Editing a minibinder against a Roseovarius response regulator

The starting design was a 90-residue helical minibinder, and its target was a response regulator from Roseovarius, possibly a single domain of it.

Target: MYKVLHVEDDEDIRAIVDIALSFADDFELKQSPDGPSALKEAETFRPDLLLLDYMMPEMTGSEVYTAISAMPGMDNVKAIYVTAKVGEGFAEGLLSEGALKVITKPFNPMTLPAQLREALSEEDEQVTPSVRYLNG

Starting design: EEEFFEFVKELVEEAGSPEEAFEALKELLDFFFELEQEVDDELYELKDDDDDDDKDELKRLRRMLRRISIFMLIVLKMIQKMMEEEKKKQ

Modelled complex:
Amino acid sequence: MYKVLHVEDDEDIRAIVDIALSFADDFELKQSPDGPSALKEAETFRPDLLLLDYMMPEMTGSEVYTAISAMPGMDNVKAIYVTAKVGEGFAEGLLSEGALKVITKPFNPMTLPAQLREALSEEDEQVTPSVRYLNG
Amino acid sequence: EEEFFEFVKELVEEAGSPEEAFEALKELLDFFFELEQEVDDELYELKDDDDDDDKDELKRLRRMLRRISIFMLIVLKMIQKMMEEEKKKQ
Repeated sequence: MYKVLHVEDDEDIRAIVDIALSFADDFELKQSPDGPSALKEAETFRPDLLLLDYMMPEMTGSEVYTAISAMPGMDNVKAIYVTAKVGEGFAEGLLSEGALKVITKPFNPMTLPAQLREALSEEDEQVTPSVRYLNG
Repeated sequence: EEEFFEFVKELVEEAGSPEEAFEALKELLDFFFELEQEVDDELYELKDDDDDDDKDELKRLRRMLRRISIFMLIVLKMIQKMMEEEKKKQ
């Protein structure tokens, strides 16, 4: 069970993601319409994964990721961006800052849970190559 | 929007089984997703052009994207409702 905090200012996109993740049993979803609300929600919800729009009025998704990661005990939180189509270098920049994946809007609601699962599974494999995969 | 909602309801009612209804809704959702991608691609190709004719086309494409999103949401809500109803039968 992954605890997902979705931060997105568009009410319709929040509704689409809510329904999309309701099709799977392995995600617990909370949603915030803005960065300040997301910071407050994270204090008690303690998400495993941030699902972040980048372009938001008061705080960018990157600023939210940075702020939540700085909270006590949140240094291992993961981030996946769901953001508008941008130039090729922008997504690479987000990945280089630590994001697991950048999903471009428009996204397919029926495949969204699988995309999140795949990104989380790949991170686990790369994070522990010497500990988890010792063969004798 | 209301006319599309009634269309989706009729699509489900005329299906011969829940499985057929679910597949029909998935196909409809895939259609709108593919259309959304095509419109967004066109929008992206035009967004850096400052020509006045392109500005009017950008507004049209943005309106199309918003409408597609509403239609997709209607379809998604119907899929969710059907899945909840199937869980109650168990």

All structures and effects on binding were computed from models of the interface, and none was measured.

Binder helix 2 lay along the target's loops, with Leu29 against Met110, Phe33 against Pro106, Phe107 and Asn108, and Asp40 and Asp41 forming salt bridges to Lys85. Binder helix 3 used Leu73, Leu76 and their neighbours to cover a hydrophobic helical face of the target that included Ile16, Ile19 and Phe23.

Step 1. E36N/R66H was predicted to leave binding about as it was. Binder Asn36 touched target Pro106, as glutamate had, while His66 reached target Asp12, Ile13 and Ile16, where arginine had made no stable contact. The binder shifted, gaining contacts through Phe22, Lys26 and Leu29 and losing some through Met72, Leu73 and Leu76. The starting design remained the running best.

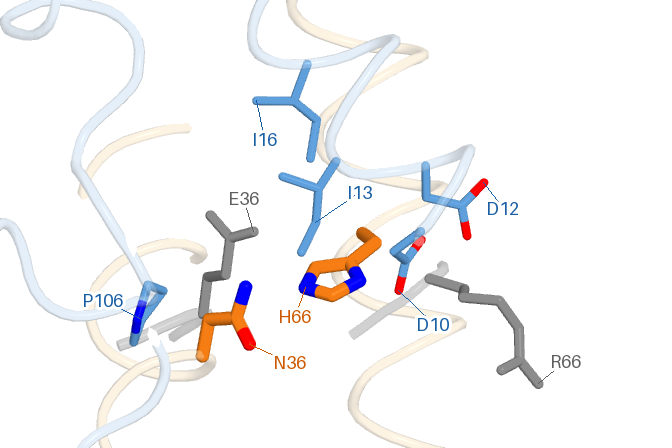
R66H and E36N near target Asp12, Ile13, Ile16 and Pro106, with the old binder laid onto the new pose, old side chains gray, new ones orange and target residues blue. Dashes in these pictures mark polar contacts in a single prediction; the discussion ignores those that don't recur across predictions.

Step 2. Modelled engagement of the target by the E36M/I79F variant persisted essentially unchanged. Binder Met36 kept the contact with target Pro106. The larger Phe79 still met target Phe23 and also reached Met110, but the pair brought no net benefit and was dropped.

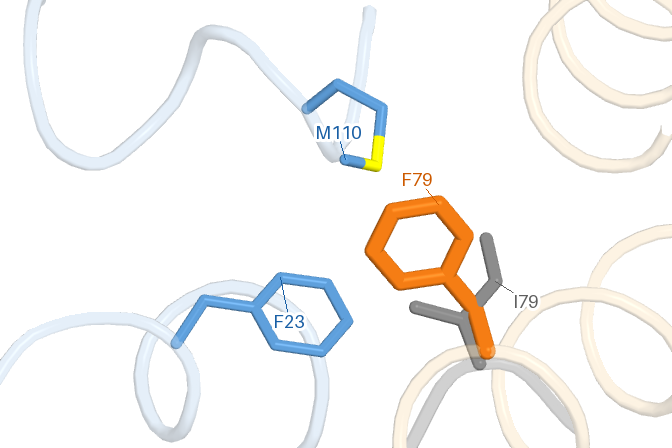
I79F beside target Phe23 and Met110.

Step 3. With E36N alone in place, predicted binding was weaker than for the running best. The shorter, neutral side chain still rested against target Pro106, so the contacts did not explain the decline. The edit was set aside.

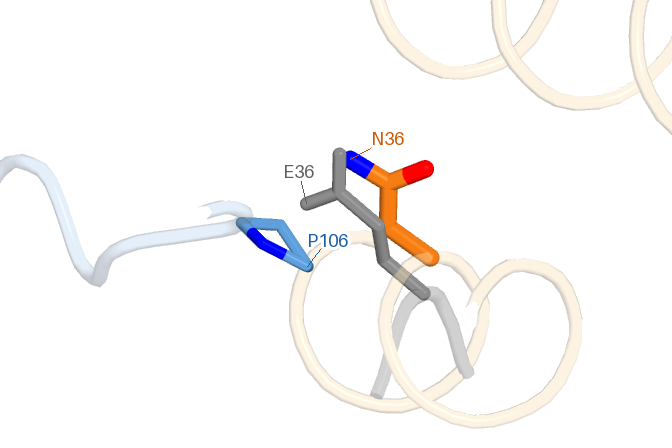
E36N beside target Pro106.

Step 4. Predicted affinity for L28A/E36N improved, and this became the running best. Binder position 28 had no lasting target contact before or after, and Asn36 stayed on target Pro106. Since E36N alone had hurt, Ala28 apparently made the difference, perhaps by changing how the helices settled. The binder shifted much as in step 1, bringing its Phe22, Lys26 and Leu29 onto target Phe23, Met110 and Pro109, respectively.

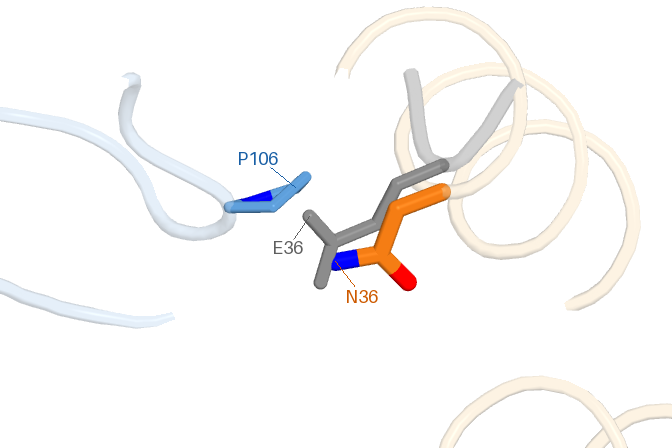
E36N and target Pro106 in the L28A/E36N variant.

Step 5. K77T weakened predicted binding and was dropped. In the shifted pose, binder Lys77 had leaned on target Phe23 and hydrogen-bonded to the backbone of Ser22. Threonine kept only the Phe23 contact, probably being too short to reach that backbone.

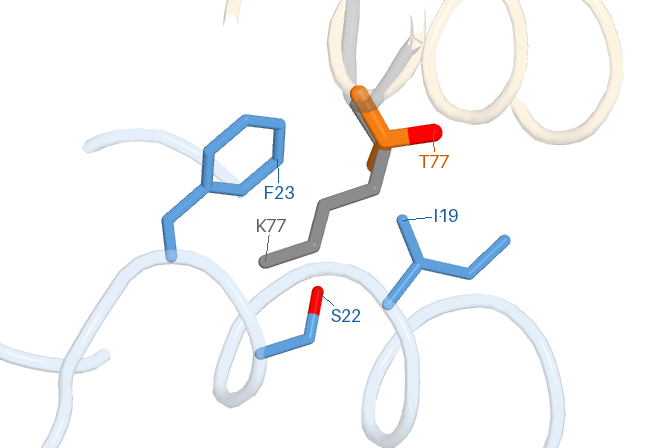
K77T near target Ile19, Ser22 and Phe23.

Step 6. Computed engagement by the Q37S/I70T/K77E variant waned sharply, and it was discarded. Binder Gln37 had touched target Pro106, Ile70 had covered Asp12, Ala15 and Ile16, and Lys77 had bonded to Ser22. The variant could not be placed reliably, so its contacts were unknown. Lost nonpolar surface and the charge reversal were both plausible causes.

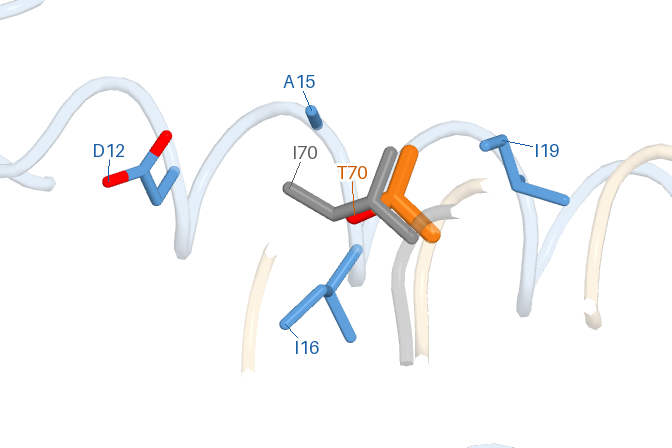
I70T with target Asp12, Ala15, Ile16 and Ile19.

Step 7. With K26P/Q37L/K77W in place, predicted binding was far weaker than for the running best, which stood. Again no trustworthy pose emerged. Proline may have distorted binder helix 2 where Lys26 had met target Met110, and tryptophan lacked lysine's flexible reach toward Ser22. Neither effect could be separated from that of Leu37 near target Pro106.

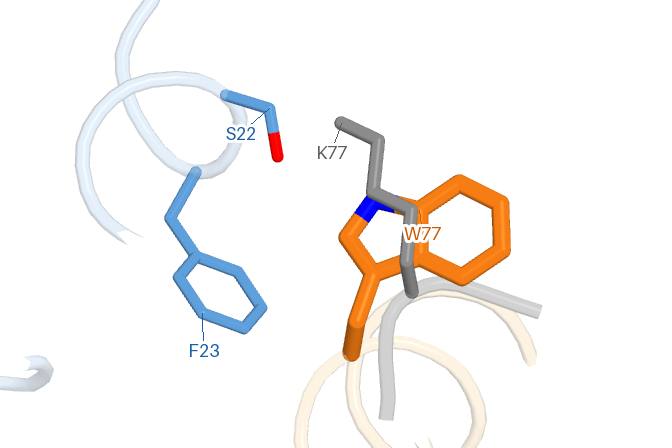
K77W with target Ser22 and Phe23.

Step 8. Predicted affinity for L76R was compromised, and leucine stayed. Arginine touched the same target residues, Phe23 and Met110, but binder Leu29 lost contact with target Pro109. A long, charged side chain probably suited this greasy patch less well than compact leucine.

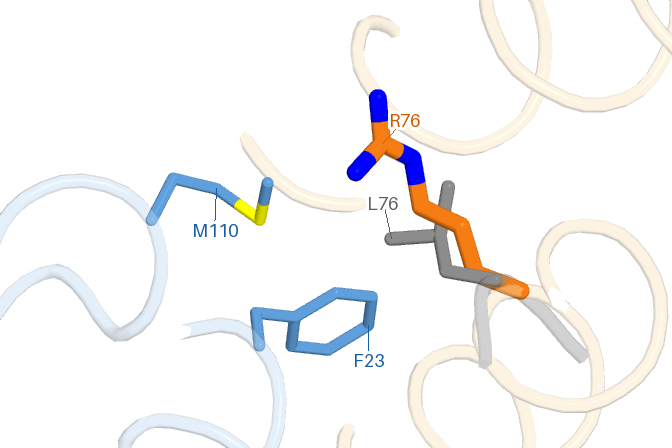
L76R beside target Phe23 and Met110.

Step 9. N36M/R63Q left predicted binding about the same and was not adopted. Binder Met36 stayed on target Pro106. Gln63 hydrogen-bonded to target Asp12, which Arg63 had only grazed, but binder Arg67 lost its contact with that aspartate, so the changes may have cancelled.

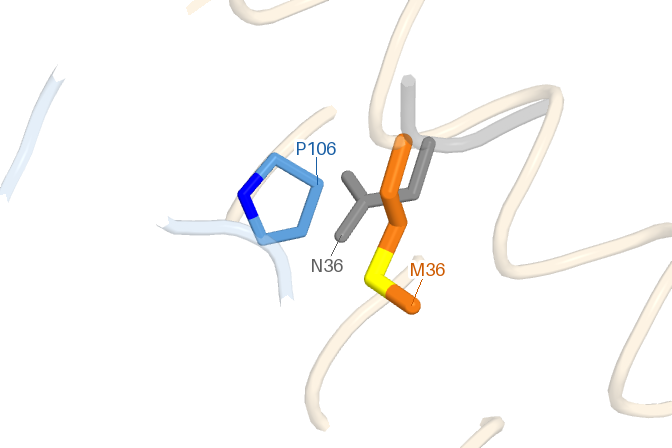
N36M beside target Pro106.

Step 10. Modelled engagement by the R63F variant waned, and it was dropped. Phenylalanine, like arginine, only brushed target Asp12. The contacts offered little explanation, though a nonpolar ring would be a poor neighbour for a carboxylate.

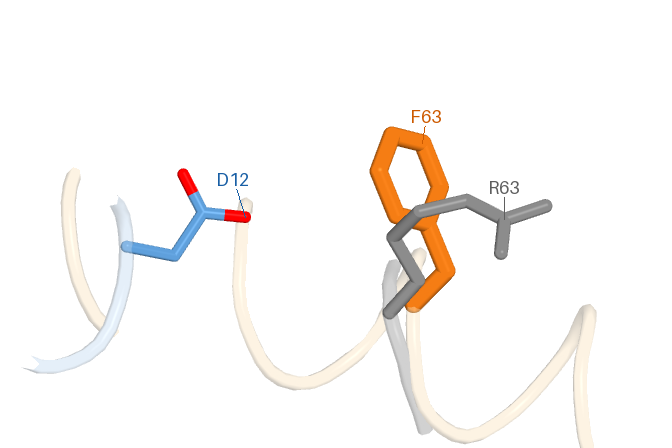
R63F near target Asp12.

Step 11. With F33Y/Y44W/S69Q in place, predicted binding was stronger than for the running best, and all three edits were carried forward. Binder Tyr33 preserved phenylalanine's contacts with target Pro106, Phe107 and Asn108. Trp44 extended tyrosine's contact with target Lys85 to Val86 and Gly87, and Gln69 lightly touched target Ile16 and Pro109, where serine had made no regular contact. The broader tryptophan ring plausibly helped, but no edit was isolated.

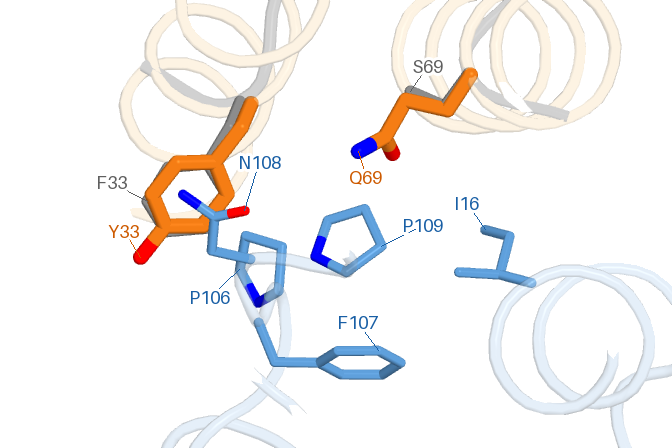
F33Y and S69Q near target Ile16 and the Pro106 to Pro109 loop.

Step 12. Predicted affinity for R66H improved, giving a new running best. Binder Arg66 had by now formed a salt bridge with target Asp10 and lain against Ile13 and Ile16. Histidine gave up the bridge and kept both isoleucines, while binder Leu76 lost target Met110. The contacts alone did not explain the gain, though a compact ring may have fitted the isoleucines better.

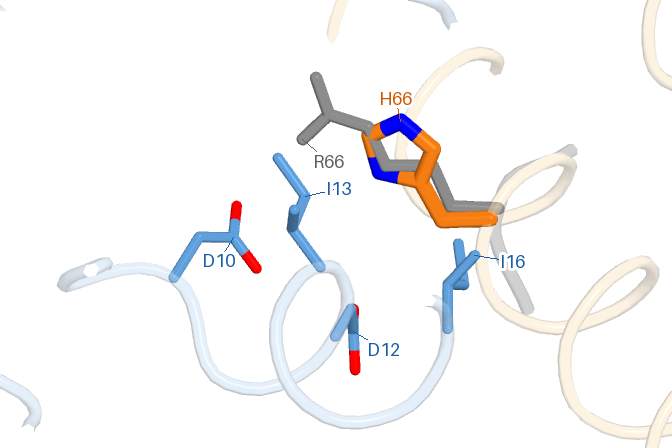
R66H near target Asp10, Asp12, Ile13 and Ile16.

Step 13. D40Y greatly weakened predicted binding and was discarded. Binder Asp40 had rested on target Pro106, and tyrosine reached Lys105 as well. The pose shifted, and despite some new helix 3 contacts, binder Phe22 left target Phe23, His66 left Ile13, and Asp30 lost its hydrogen bond to Asn108. The added bulk, or the loss of negative charge near target lysines, may have unseated the binder.

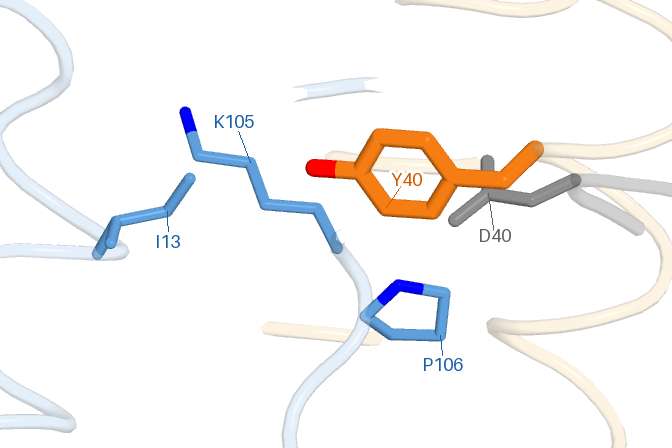
D40Y with target Ile13, Lys105 and Pro106.

Step 14. Computed engagement by the F22M/N36V/H66F variant waned, and it was not kept. Binder Met22 lost the contact with target Phe23, Val36 stayed on Pro106, and Phe66 added Asp12 to the isoleucine contacts. Binder Arg63 gained salt bridges to target Asp10 and Asp12, but these may not have offset the lost aromatic pairing and Leu29's departure from Pro109.

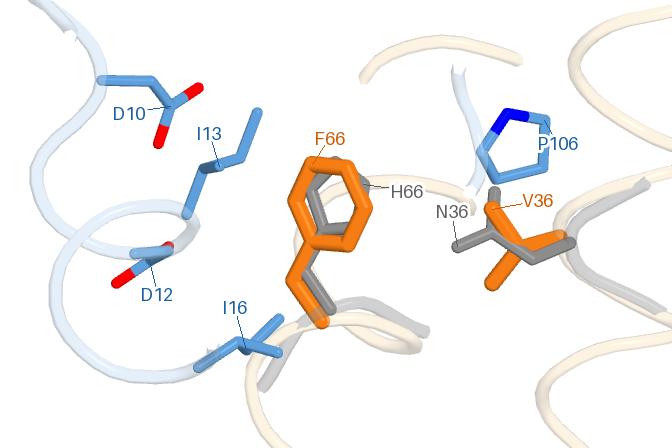
H66F and N36V near target Asp12, Ile13, Ile16 and Pro106.

Step 15. With F22N/I70K in place, predicted binding was far weaker than for the running best, which again stood. Binder Asn22 no longer met target Phe23. Lys70 formed a salt bridge with target Asp12 and kept Ala15 but gave up Ile16. Binder Leu29 and Tyr33 also lost their target proline contacts. The charge pair seemed a poor exchange for so much nonpolar packing.

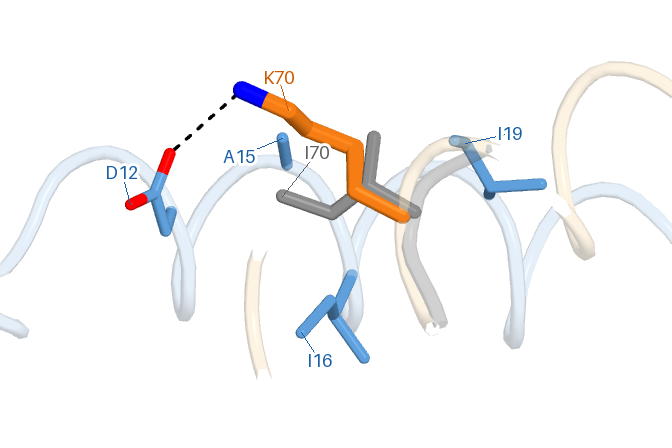
I70K near target Asp12, Ala15, Ile16 and Ile19.

Step 16. Predicted affinity for R63N/Q69L/L76F was severely compromised, and the variant was dropped. Binder Asn63 still only skimmed target Asp12, and Leu69 brushed Ile16 but no longer Pro109. Phe76 touched target Met110 as well as Phe23, yet binder Phe22 lost Phe23 and Lys77 lost its bond to Ser22. The larger ring may have crowded this site, though it was not tested alone.

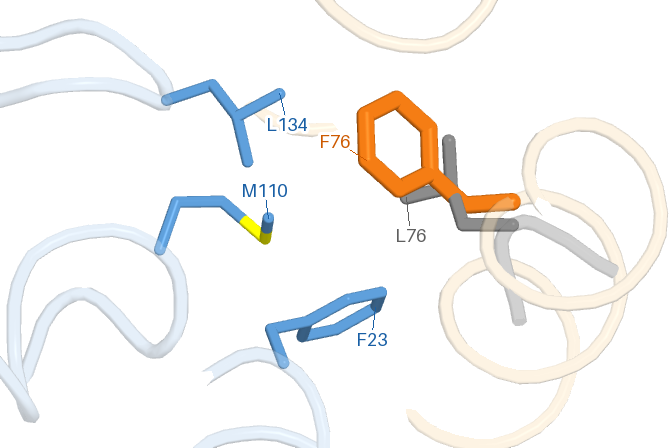
L76F with target Phe23, Met110 and Leu134.

The best design overall came from step 12 and carried L28A/F33Y/E36N/Y44W/R66H/S69Q. It had a confidently modelled interface and was predicted to bind far better than the start.

Final design: EEEFFEFVKELVEEAGSPEEAFEALKEALDFFYELNQEVDDELWELKDDDDDDDKDELKRLRRMLHRIQIFMLIVLKMIQKMMEEEKKKQ

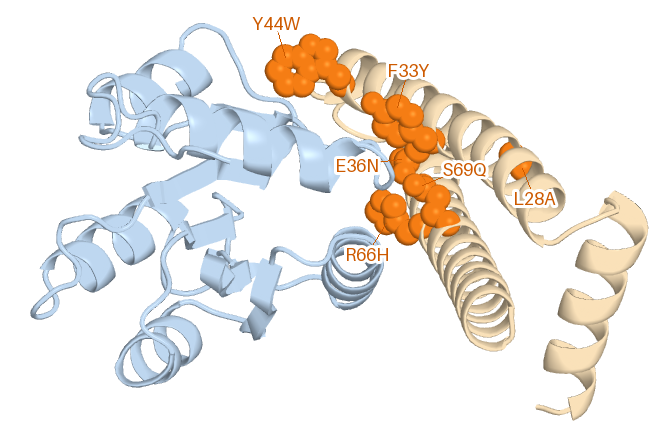
The whole final complex, with the target pale blue, the binder pale orange and side chains that differ from the start as orange spheres.

On the target's helical face, the predictions favored histidine over arginine at binder position 66, against Ile13 and Ile16, and aliphatic side chains at 70, 73 and 74 over Ala15, Ile16 and Ile19. Target Phe23 was best served by binder Phe22 and Leu76, with Lys77 reaching past to the Ser22 backbone. Along the target's loops, the favored design set Leu29 against Pro109 and Met110, an aromatic ring at 33 over Pro106 to Asn108, and Trp44 across Lys85 to Gly87. Binder Asp30, Asp41 and Arg67 supplied polar links to target Asn108, Lys85 and Asp12, and Ala28 appeared to help indirectly.

The predictions argued against tyrosine at binder position 40, phenylalanine at 63, arginine at 76 and threonine at 77. Less certainly, because the edits came in groups, they disfavored replacing Phe22, making position 70 polar or enlarging 76. Variants that gained salt bridges while giving up hydrophobic contacts were predicted to bind less well.